The starting design was a 91-residue minibinder that lay along the edge of a β-sheet in its target, a cupin domain-containing protein from Sphingobacteriaceae. All structures and binding outcomes here came from computation, and none from experiment.

Target sequence: MIEKIIKENCVLATIIKSAFKAEGIVFFTAPELPQQMGYMNRPKGYLINAHRHNHEEIVVKQSCETLIVRKGSVKVFLYDEADNFFAETTIETGDVMLLSGYGHGFEMLEDSELIEIKQGPYSGDQYNLPLNVHSTKSCHG

Starting design: DDDDDDDKVEVEILSMFIDPEDNSLVIKVRVDKSGYDDNSFDILYKIKLSDKLKKHDKDSDDYKKVVKEVLKDVIEDVKNMIKNMDKEDYI

Backbone model:
């Protein structure tokens, strides 16, 4: 199964669940998204011809990232375009999640191993912008 | 015949309901690629409707209009996925 978590016209997250299977090639992301996430399943001996992609200058306005859960269980906190907490979801061993450039946080529900693929370049100490956490009890001032 | 089926993709809405916990429209869609026997997959869309449901009347014309607009957006997203299926130039 593929899961999409949406607020109005904004896709916040796209998830390929570990049990997902299809034949052929499927891409799940809108063409304008700076990270494209797809799935391919082809038989032994199928050939993808050697190629490279055109080098072209692009303006990246969204900092997408992909999470691959090698092992474990992770609660993901999703934020909307206004940096307000929106939803939470859980990803588990074998799941792949694309975050479409909105705010997010994680809580490991068990010992977990993740591979993270992010938009670069890395901008140093100010790369992460902190958000308010309202997922559980918070101190109301 | 069989050649006509190689490029056809069928789309079916398996379920559609409001999740009462967060007032989200949950839509499950099946994409069936008939050119590849038993090649189907499901997409679950969870769309929060808070801004579209200020009146909170599930039988109102405004509610029905919002649901139709969300469903139109879901169908458009599915069409975009189908349009790009088996395009090896994405690889």
């Amino acid at each position: 199964m593929i899961e999409k978590i949406i607020k109005e016209n904004c896709v916040l997250a796209t998830i390929i669940k570990s049990a997902f299977k299809a034949e052929g090639i499927v891409f799940f992301t809108a063409p304008e998204l700076p990270q494209q996430m797809g799935y391919m399943n082809r038989p032994k001996g199928y050939l993808i011809n050697a190629h490279r992609h055109n080098h072209e200058e692009i303006v990246v306005k969204q900092s997408c990232e992909t999470l691959i859960v090698r092992k474990g269980s992770v609660k993901v906190f999703l934020y909307d375009e206004a940096d307000n907490f929106f939803a939470e979801t859980t990803i588990e061993t074998g799941d792949v999640m694309l975050l479409s450039g909105y705010g997010h946080g994680f809580e490991m529900l068990e010992d977990s191993e993740l591979i993270e693929i992010k938009q670069g370049p890395y901008s140093g100490d100010q790369y992460n912008l902190p958000l308010n956490v309202h997922s559980t009890k918070s101190c109301h001032g | 015949d069989d050649d006509d089926d190689d490029d056809k993709v069928e789309v079916e809405i398996l379920s559609m309901f409001i999740d009462p916990e967060d007032n989200s429209l949950v839509i499950k869609v099946r994409v069936d690629k008939s050119g590849y026997d038993d090649n189907s997959f499901d997409i679950l869309y969870k769309i929060k409707l808070s801004d579209k449901l200020k009146k909170h009347d599930k039988d109102s014309d405004d509610y029905k209009k919002v649901v139709k607009e969300v469903l139109k957006d879901v169908i458009e997203d599915v069409k975009n996925m189908i349009k790009n299926m088996d395009k090896e130039d994405y690889i």

The binder's third strand paired, backbone to backbone, with the target's Ile2, Lys4 and Ile6. Its second helix lay over the target's Lys4 and Phe28, and its C-terminal loop ran past the target's Ile25 and Phe27 toward His51 and His53.

The first trial gave the binder isoleucine in place of Met81, tyrosine in place of Met85 and valine in place of Ile91. Met81 had rested on the target's Lys4 and Phe28, Met85 had grazed its Ile25 and Val26, and Ile91 had met its Ile25, Phe27 and Met40. Predicted affinity exceeded that of the start, and this became the working design. Ile81 kept the target's Phe28, while Val91 traded the target's Phe27 for Ile48. Tyr85 settled on the target's Ile25 and Val26 and hydrogen-bonded to its Glu23 backbone, a plausible source of the gain, though no swap was tested alone.

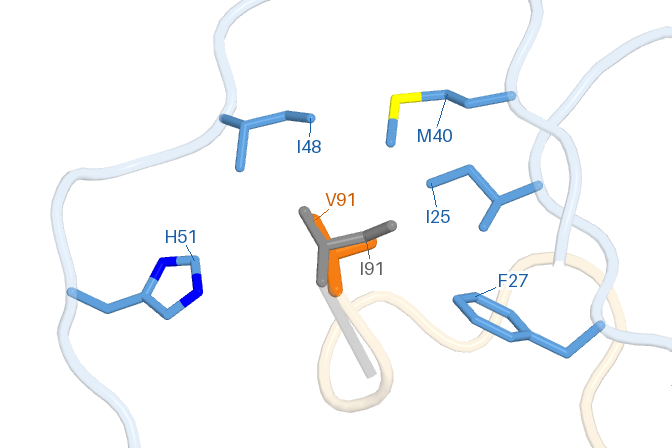
Valine (orange) in place of Ile91 (gray), with the target's Ile25, Phe27, Met40, Ile48 and His51 in blue. Throughout, dashed lines are the polar contacts of just the one model drawn; the discussion ignores those that don't recur across predictions.

The second trial put glycine in place of Lys28, valine in place of Ile43 and leucine in place of Tyr90. Lys28 had brushed the target's Met1, Ile43 had covered its Ile2, and Tyr90 had lain against its Phe27 and hydrogen-bonded to its Gln36. The variant was predicted to bind worse and was dropped. Gly28 made no lasting contact, Val43 still met the target's Ile2, and Leu90 held the target's Phe27 but lost Gln36. Any of these swaps could have contributed.

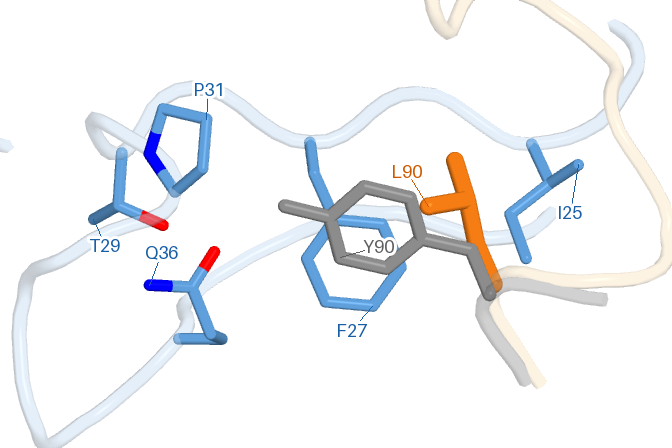
Leucine in place of Tyr90, near the target's Phe27 and Gln36.

The third trial placed asparagine at both Asp32, which was clear of the target, and Tyr90, the partner of the target's Phe27 and Gln36. It also put glycine in place of Asp86, which had hydrogen-bonded to the target's Ile25 backbone and formed a salt bridge with its Arg42. With these swaps, engagement was expected to be severely impaired, so none was kept. Gly86 retained only backbone pairing, and Asn90 merely skimmed the target's His53. Losing both a charge pair and an aromatic contact probably loosened the loop.

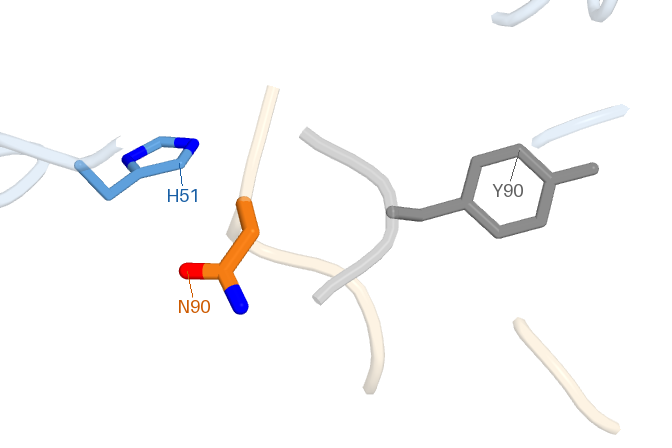
Asparagine in place of Tyr90, with the old binder overlaid on the new pose and the target's His51 shown.

The fourth trial tried glutamine in place of Lys28, alanine in place of Ile43 and aspartate in place of Lys48. The old side chains had met the target's Met1 (faintly), Ile2 and Phe86, respectively. The swaps pushed predicted binding downward and were discarded. Asp48 kept its backbone pairing and touched the target's Lys7 and Phe86, but Ala43 hardly reached the target's Ile2. That thinner hydrophobic cover was one likely cost.

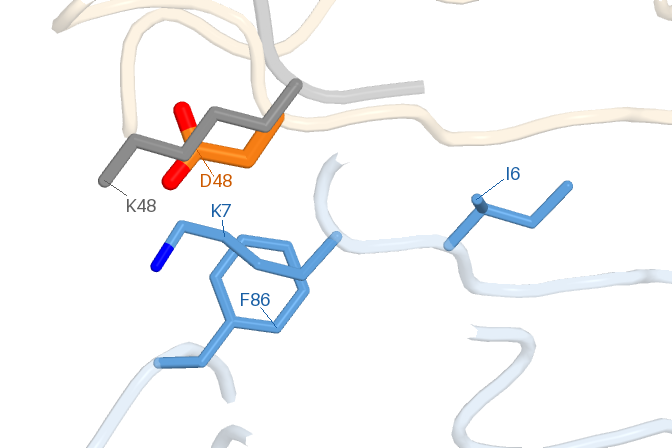
Aspartate in place of Lys48, beside the target's Ile6, Lys7 and Phe86.

The fifth trial used isoleucine in place of Tyr45, leucine in place of Ile47 and methionine in place of Glu88. Tyr45 had leaned on the target's Lys4 and Ile47 on its Ile6, while Glu88 had paired with its Arg42 and hydrogen-bonded to its Tyr46. The computed verdict was much weaker binding, and the working design stood. Ile45 and Leu47 both met the target's Ile6, and Met88 only grazed the target's Ile25 and Arg42. Methionine could not supply a carboxylate's polar bonds, which may explain part of the loss.

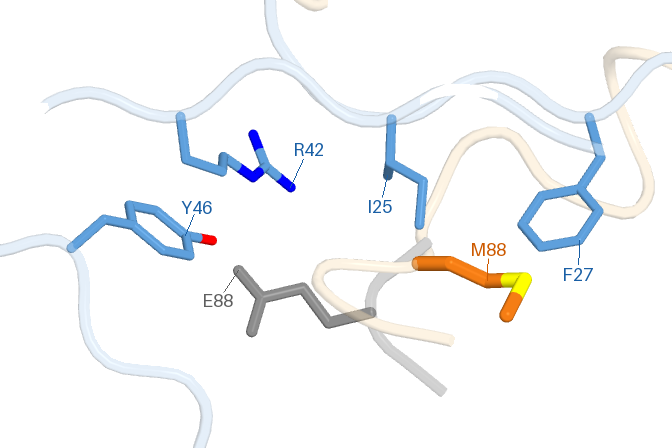
Methionine in place of Glu88, near the target's Ile25, Phe27, Arg42 and Tyr46.

The sixth trial put valine in place of both Glu10, away from the target, and Ile43, on the target's Ile2. It also put arginine in place of Tyr90, which had met the target's Phe27 and Gln36. Modelled recognition was poorer, and the variant was set aside. Arg90 preserved both of tyrosine's partners and Val43 stayed on the target's Ile2, so the contacts offered no clear explanation.

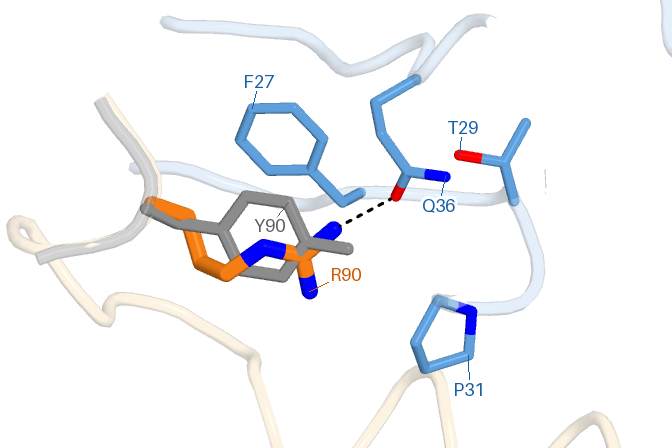
Arginine in place of Tyr90, beside the target's Phe27 and Gln36.

The seventh trial tested only valine in place of Ile43, the binder's cover for the target's Ile2. Predicted affinity trailed that of the working design, so isoleucine stayed. Valine reached the same partner but, being a carbon smaller, presumably filled the space less well. This swap alone might therefore have accounted for the second and sixth trials, leaving leucine and arginine at binder position 90 unjudged.

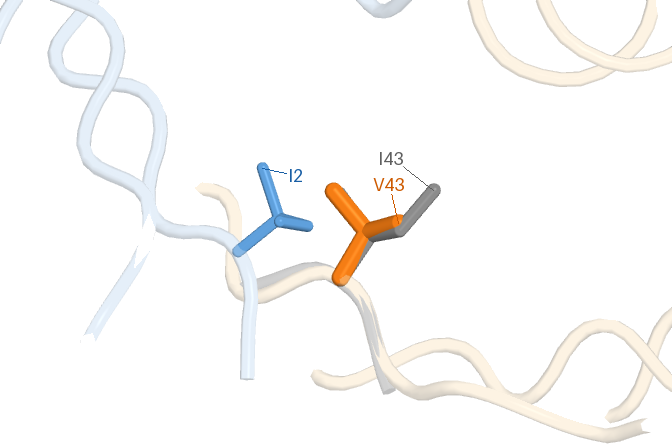
Valine in place of Ile43, against the target's Ile2.

The eighth trial put aspartate in place of Tyr36, a loop residue that had touched the target's Glu23 and Gly24 and hydrogen-bonded to its Arg42. The variant was predicted to bind about equally well and was not adopted. Asp36 made no lasting contact, which suggested that the tyrosine's interactions added little.

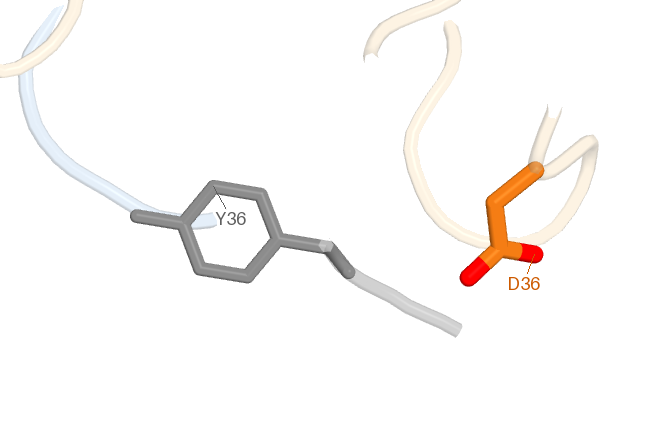
Aspartate in place of Tyr36, with the old binder overlaid on the new pose and no target residue near enough to draw.

The ninth trial introduced histidine in place of both Asn39 and Asp77, and serine in place of Lys46. Asn39 had hydrogen-bonded to the target's Glu23 backbone, Lys46 had paired through its backbone with the target's Lys4 and Ile6, and Asp77 had formed a salt bridge with that same Lys4. Engagement was expected to suffer, and the swaps were left behind. His39 and Ser46 kept those hydrogen bonds, but His77 lost the salt bridge, making it the likeliest cause.

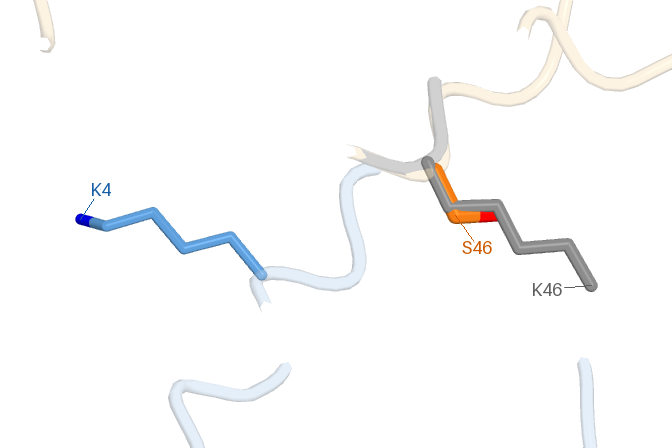
Serine in place of Lys46, next to the target's Lys4.

The tenth trial put glutamate in place of Asp77, the charge partner of the target's Lys4. This sent predicted binding sharply downward, and aspartate was retained. The salt bridge survived, yet the binder's Asn39, Phe41 and Tyr85 lost their close contact with the target's Glu23, Phe28 and Ile25, respectively. The longer side chain may have nudged the binder out of position, so the right charge was apparently not enough.

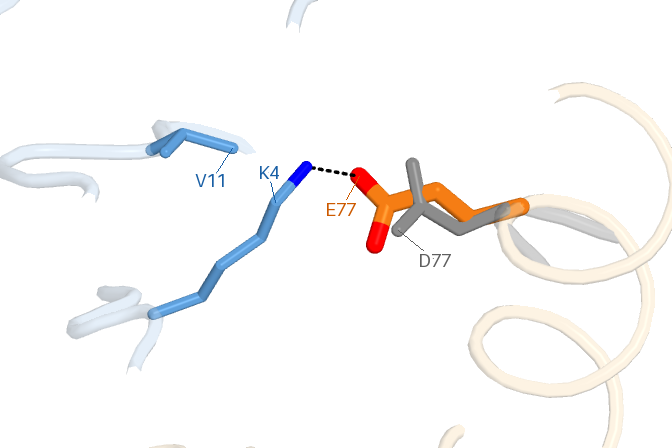
Glutamate in place of Asp77, with the target's Lys4 and Val11.

The eleventh trial put tyrosine in place of Lys48, which had paired with the backbone of the target's Ile6 and touched its Phe86. The computed verdict was much stronger binding, and this became the working design. Tyr48 spread over the target's Ile5, Lys7, Phe86 and Ala87 and extended the backbone pairing to its Glu8. The broad ring probably covered this largely nonpolar patch better than lysine or aspartate could, securing the end of the strand.

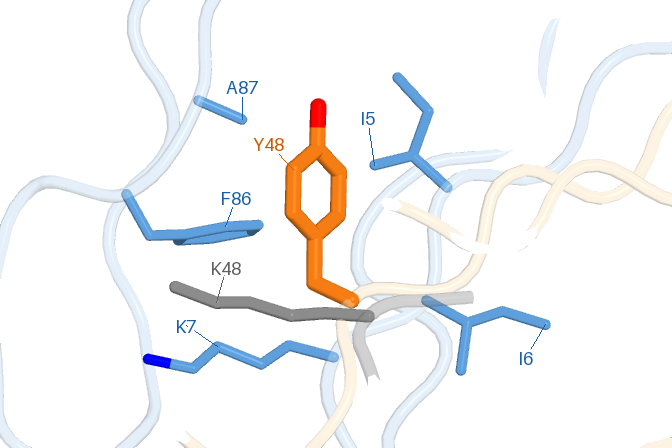
Tyrosine in place of Lys48, among the target's Ile5, Ile6, Lys7, Phe86 and Ala87.

The twelfth trial tried alanine in place of Ser40, arginine in place of Lys46 and valine in place of Ile47. Ser40 had brushed the target's Lys21, Lys46 had paired with the target's strand, and Ile47 had rested on its Ile6. Modelled recognition was essentially intact, and the working design was left as it was. Ala40 lost its faint contact, Val47 kept the target's Ile6, and Arg46 gained a salt bridge to the target's Glu3. That bridge was either worth little or offset by the other swaps.

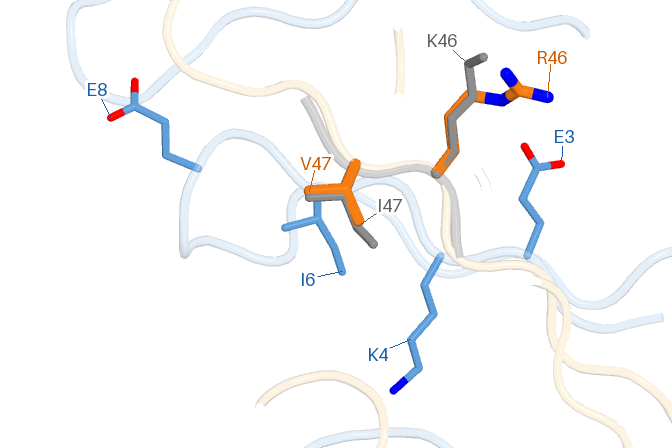
Arginine in place of Lys46 and valine in place of Ile47, with the target's Glu3, Lys4, Ile6 and Glu8.

The thirteenth trial placed lysine at Ile43, glutamine at Tyr45 and glycine at Asp73. The old residues had met the target's Ile2, Lys4 and, faintly, Asn9. Predicted affinity fell far below that of the working design, and nothing was carried forward. Lys43 gave up the target's Ile2 and brought a positive charge near the target's Lys4, Gln45 moved to the target's Ile6, and Gly73 lost contact. Repulsion and lost hydrophobic cover probably both hurt, and glycine may have weakened the helix.

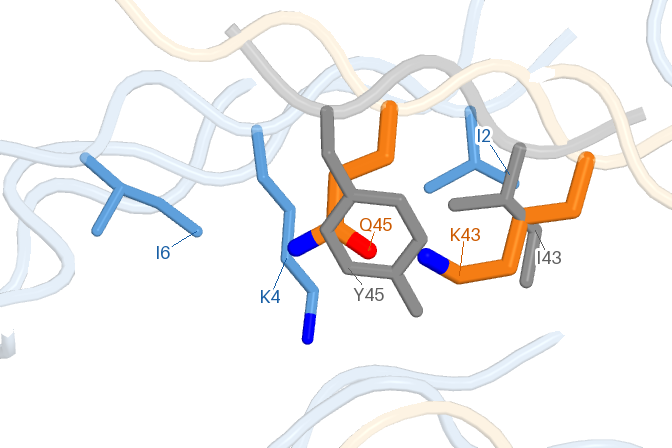
Glutamine in place of Tyr45 and lysine in place of Ile43, near the target's Ile2, Lys4 and Ile6.

The fourteenth trial put glycine in place of Asp7, alanine in place of Asp38 and methionine in place of Asn39. Only Asn39 had held the target, at Glu23. The variant was predicted to bind less well and was dropped. None of the new residues made lasting contact, and the binder's Tyr36 and Phe41 lost contacts too. Methionine's inability to replace asparagine's hydrogen bond was a plausible cause.

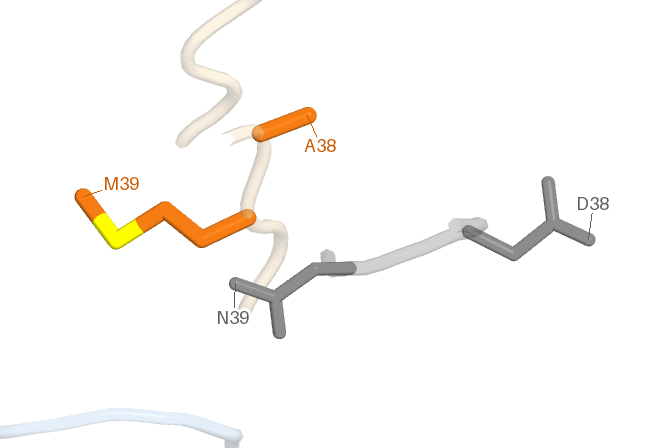
Methionine in place of Asn39 and alanine in place of Asp38, with the old binder overlaid on the new pose and no target residue near enough to draw.

The fifteenth trial used glutamate in place of Asn39 and leucine in place of both Phe41 and Tyr85. Asn39 and Tyr85 had hydrogen-bonded to the target's Glu23 backbone, with Tyr85 also covering its Ile25 and Val26, and Phe41 had nestled among its Phe20, Ala22 and Phe28. Engagement was expected to be impaired, so the swaps were not kept. Both hydrogen bonds disappeared, and Glu39 set a like charge beside the target's Glu23. Leu41 lost the target's Ala22 and Leu85 the target's Ile25, so the cost may have been shared.

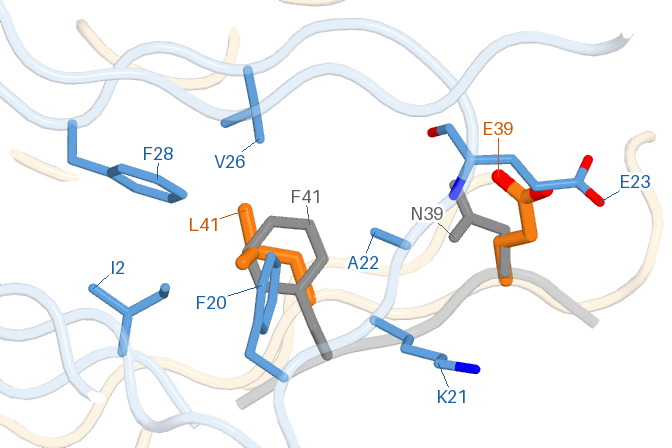
Leucine in place of Phe41 and glutamate in place of Asn39, with the target's Phe20, Ala22, Glu23 and Phe28.

The sixteenth trial put glutamate in place of Lys28, phenylalanine in place of Lys46 and leucine in place of Asp77. These had, respectively, brushed the target's Met1, paired with its strand and formed the salt bridge to its Lys4. The swaps drove predicted binding steeply downward and were discarded. Glu28 still grazed the target's Met1, and Phe46 added contacts with the target's Glu3 and Ile5. Leu77 lost the salt bridge, which probably mattered more.

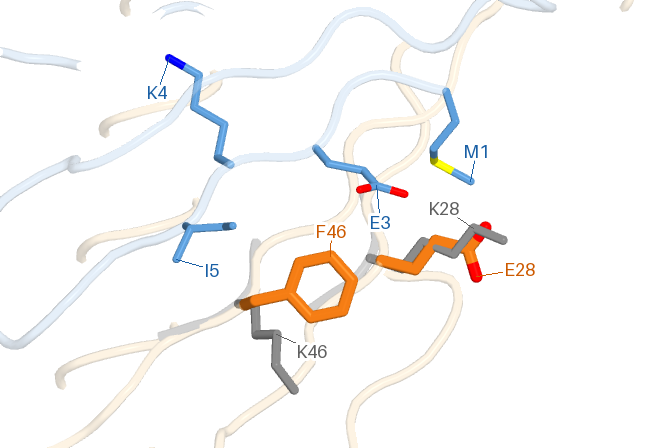
Phenylalanine in place of Lys46 and glutamate in place of Lys28, near the target's Met1, Glu3, Lys4 and Ile5.

The best design overall came from the eleventh trial. It carried Tyr48, Ile81, Tyr85 and Val91, and was predicted to bind far better than the start, with a confidently modelled interface.

Final design: DDDDDDDKVEVEILSMFIDPEDNSLVIKVRVDKSGYDDNSFDILYKIYLSDKLKKHDKDSDDYKKVVKEVLKDVIEDVKNIIKNYDKEDYV

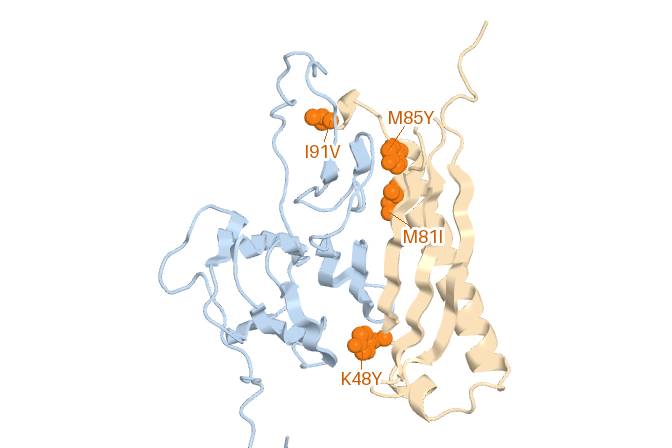
The final complex, with the target pale blue, the binder pale orange and the side chains changed from the start as orange spheres.

For this target, the predictions favored a binder strand paired along the target's Ile2 to Glu8. The clearest preferences, from single swaps, were tyrosine at binder position 48 over the target's Ile5 and Phe86, isoleucine rather than valine at 43 against its Ile2, and aspartate rather than glutamate at 77 opposite its Lys4. Grouped swaps gave weaker support for aromatic rings at binder positions 41, 45, 85 and 90, a neutral hydrogen-bonding side chain at 39, and carboxylates at 86 and 88 near the target's Arg42 and Tyr46. Binder position 36 tolerated aspartate, and 40, 46 and 47 accepted conservative changes together. The predictions argued against shrinking the hydrophobic side chain at 43, stripping the C-terminal loop of its polar bonds, or placing like charges beside the target's Lys4 or Glu23.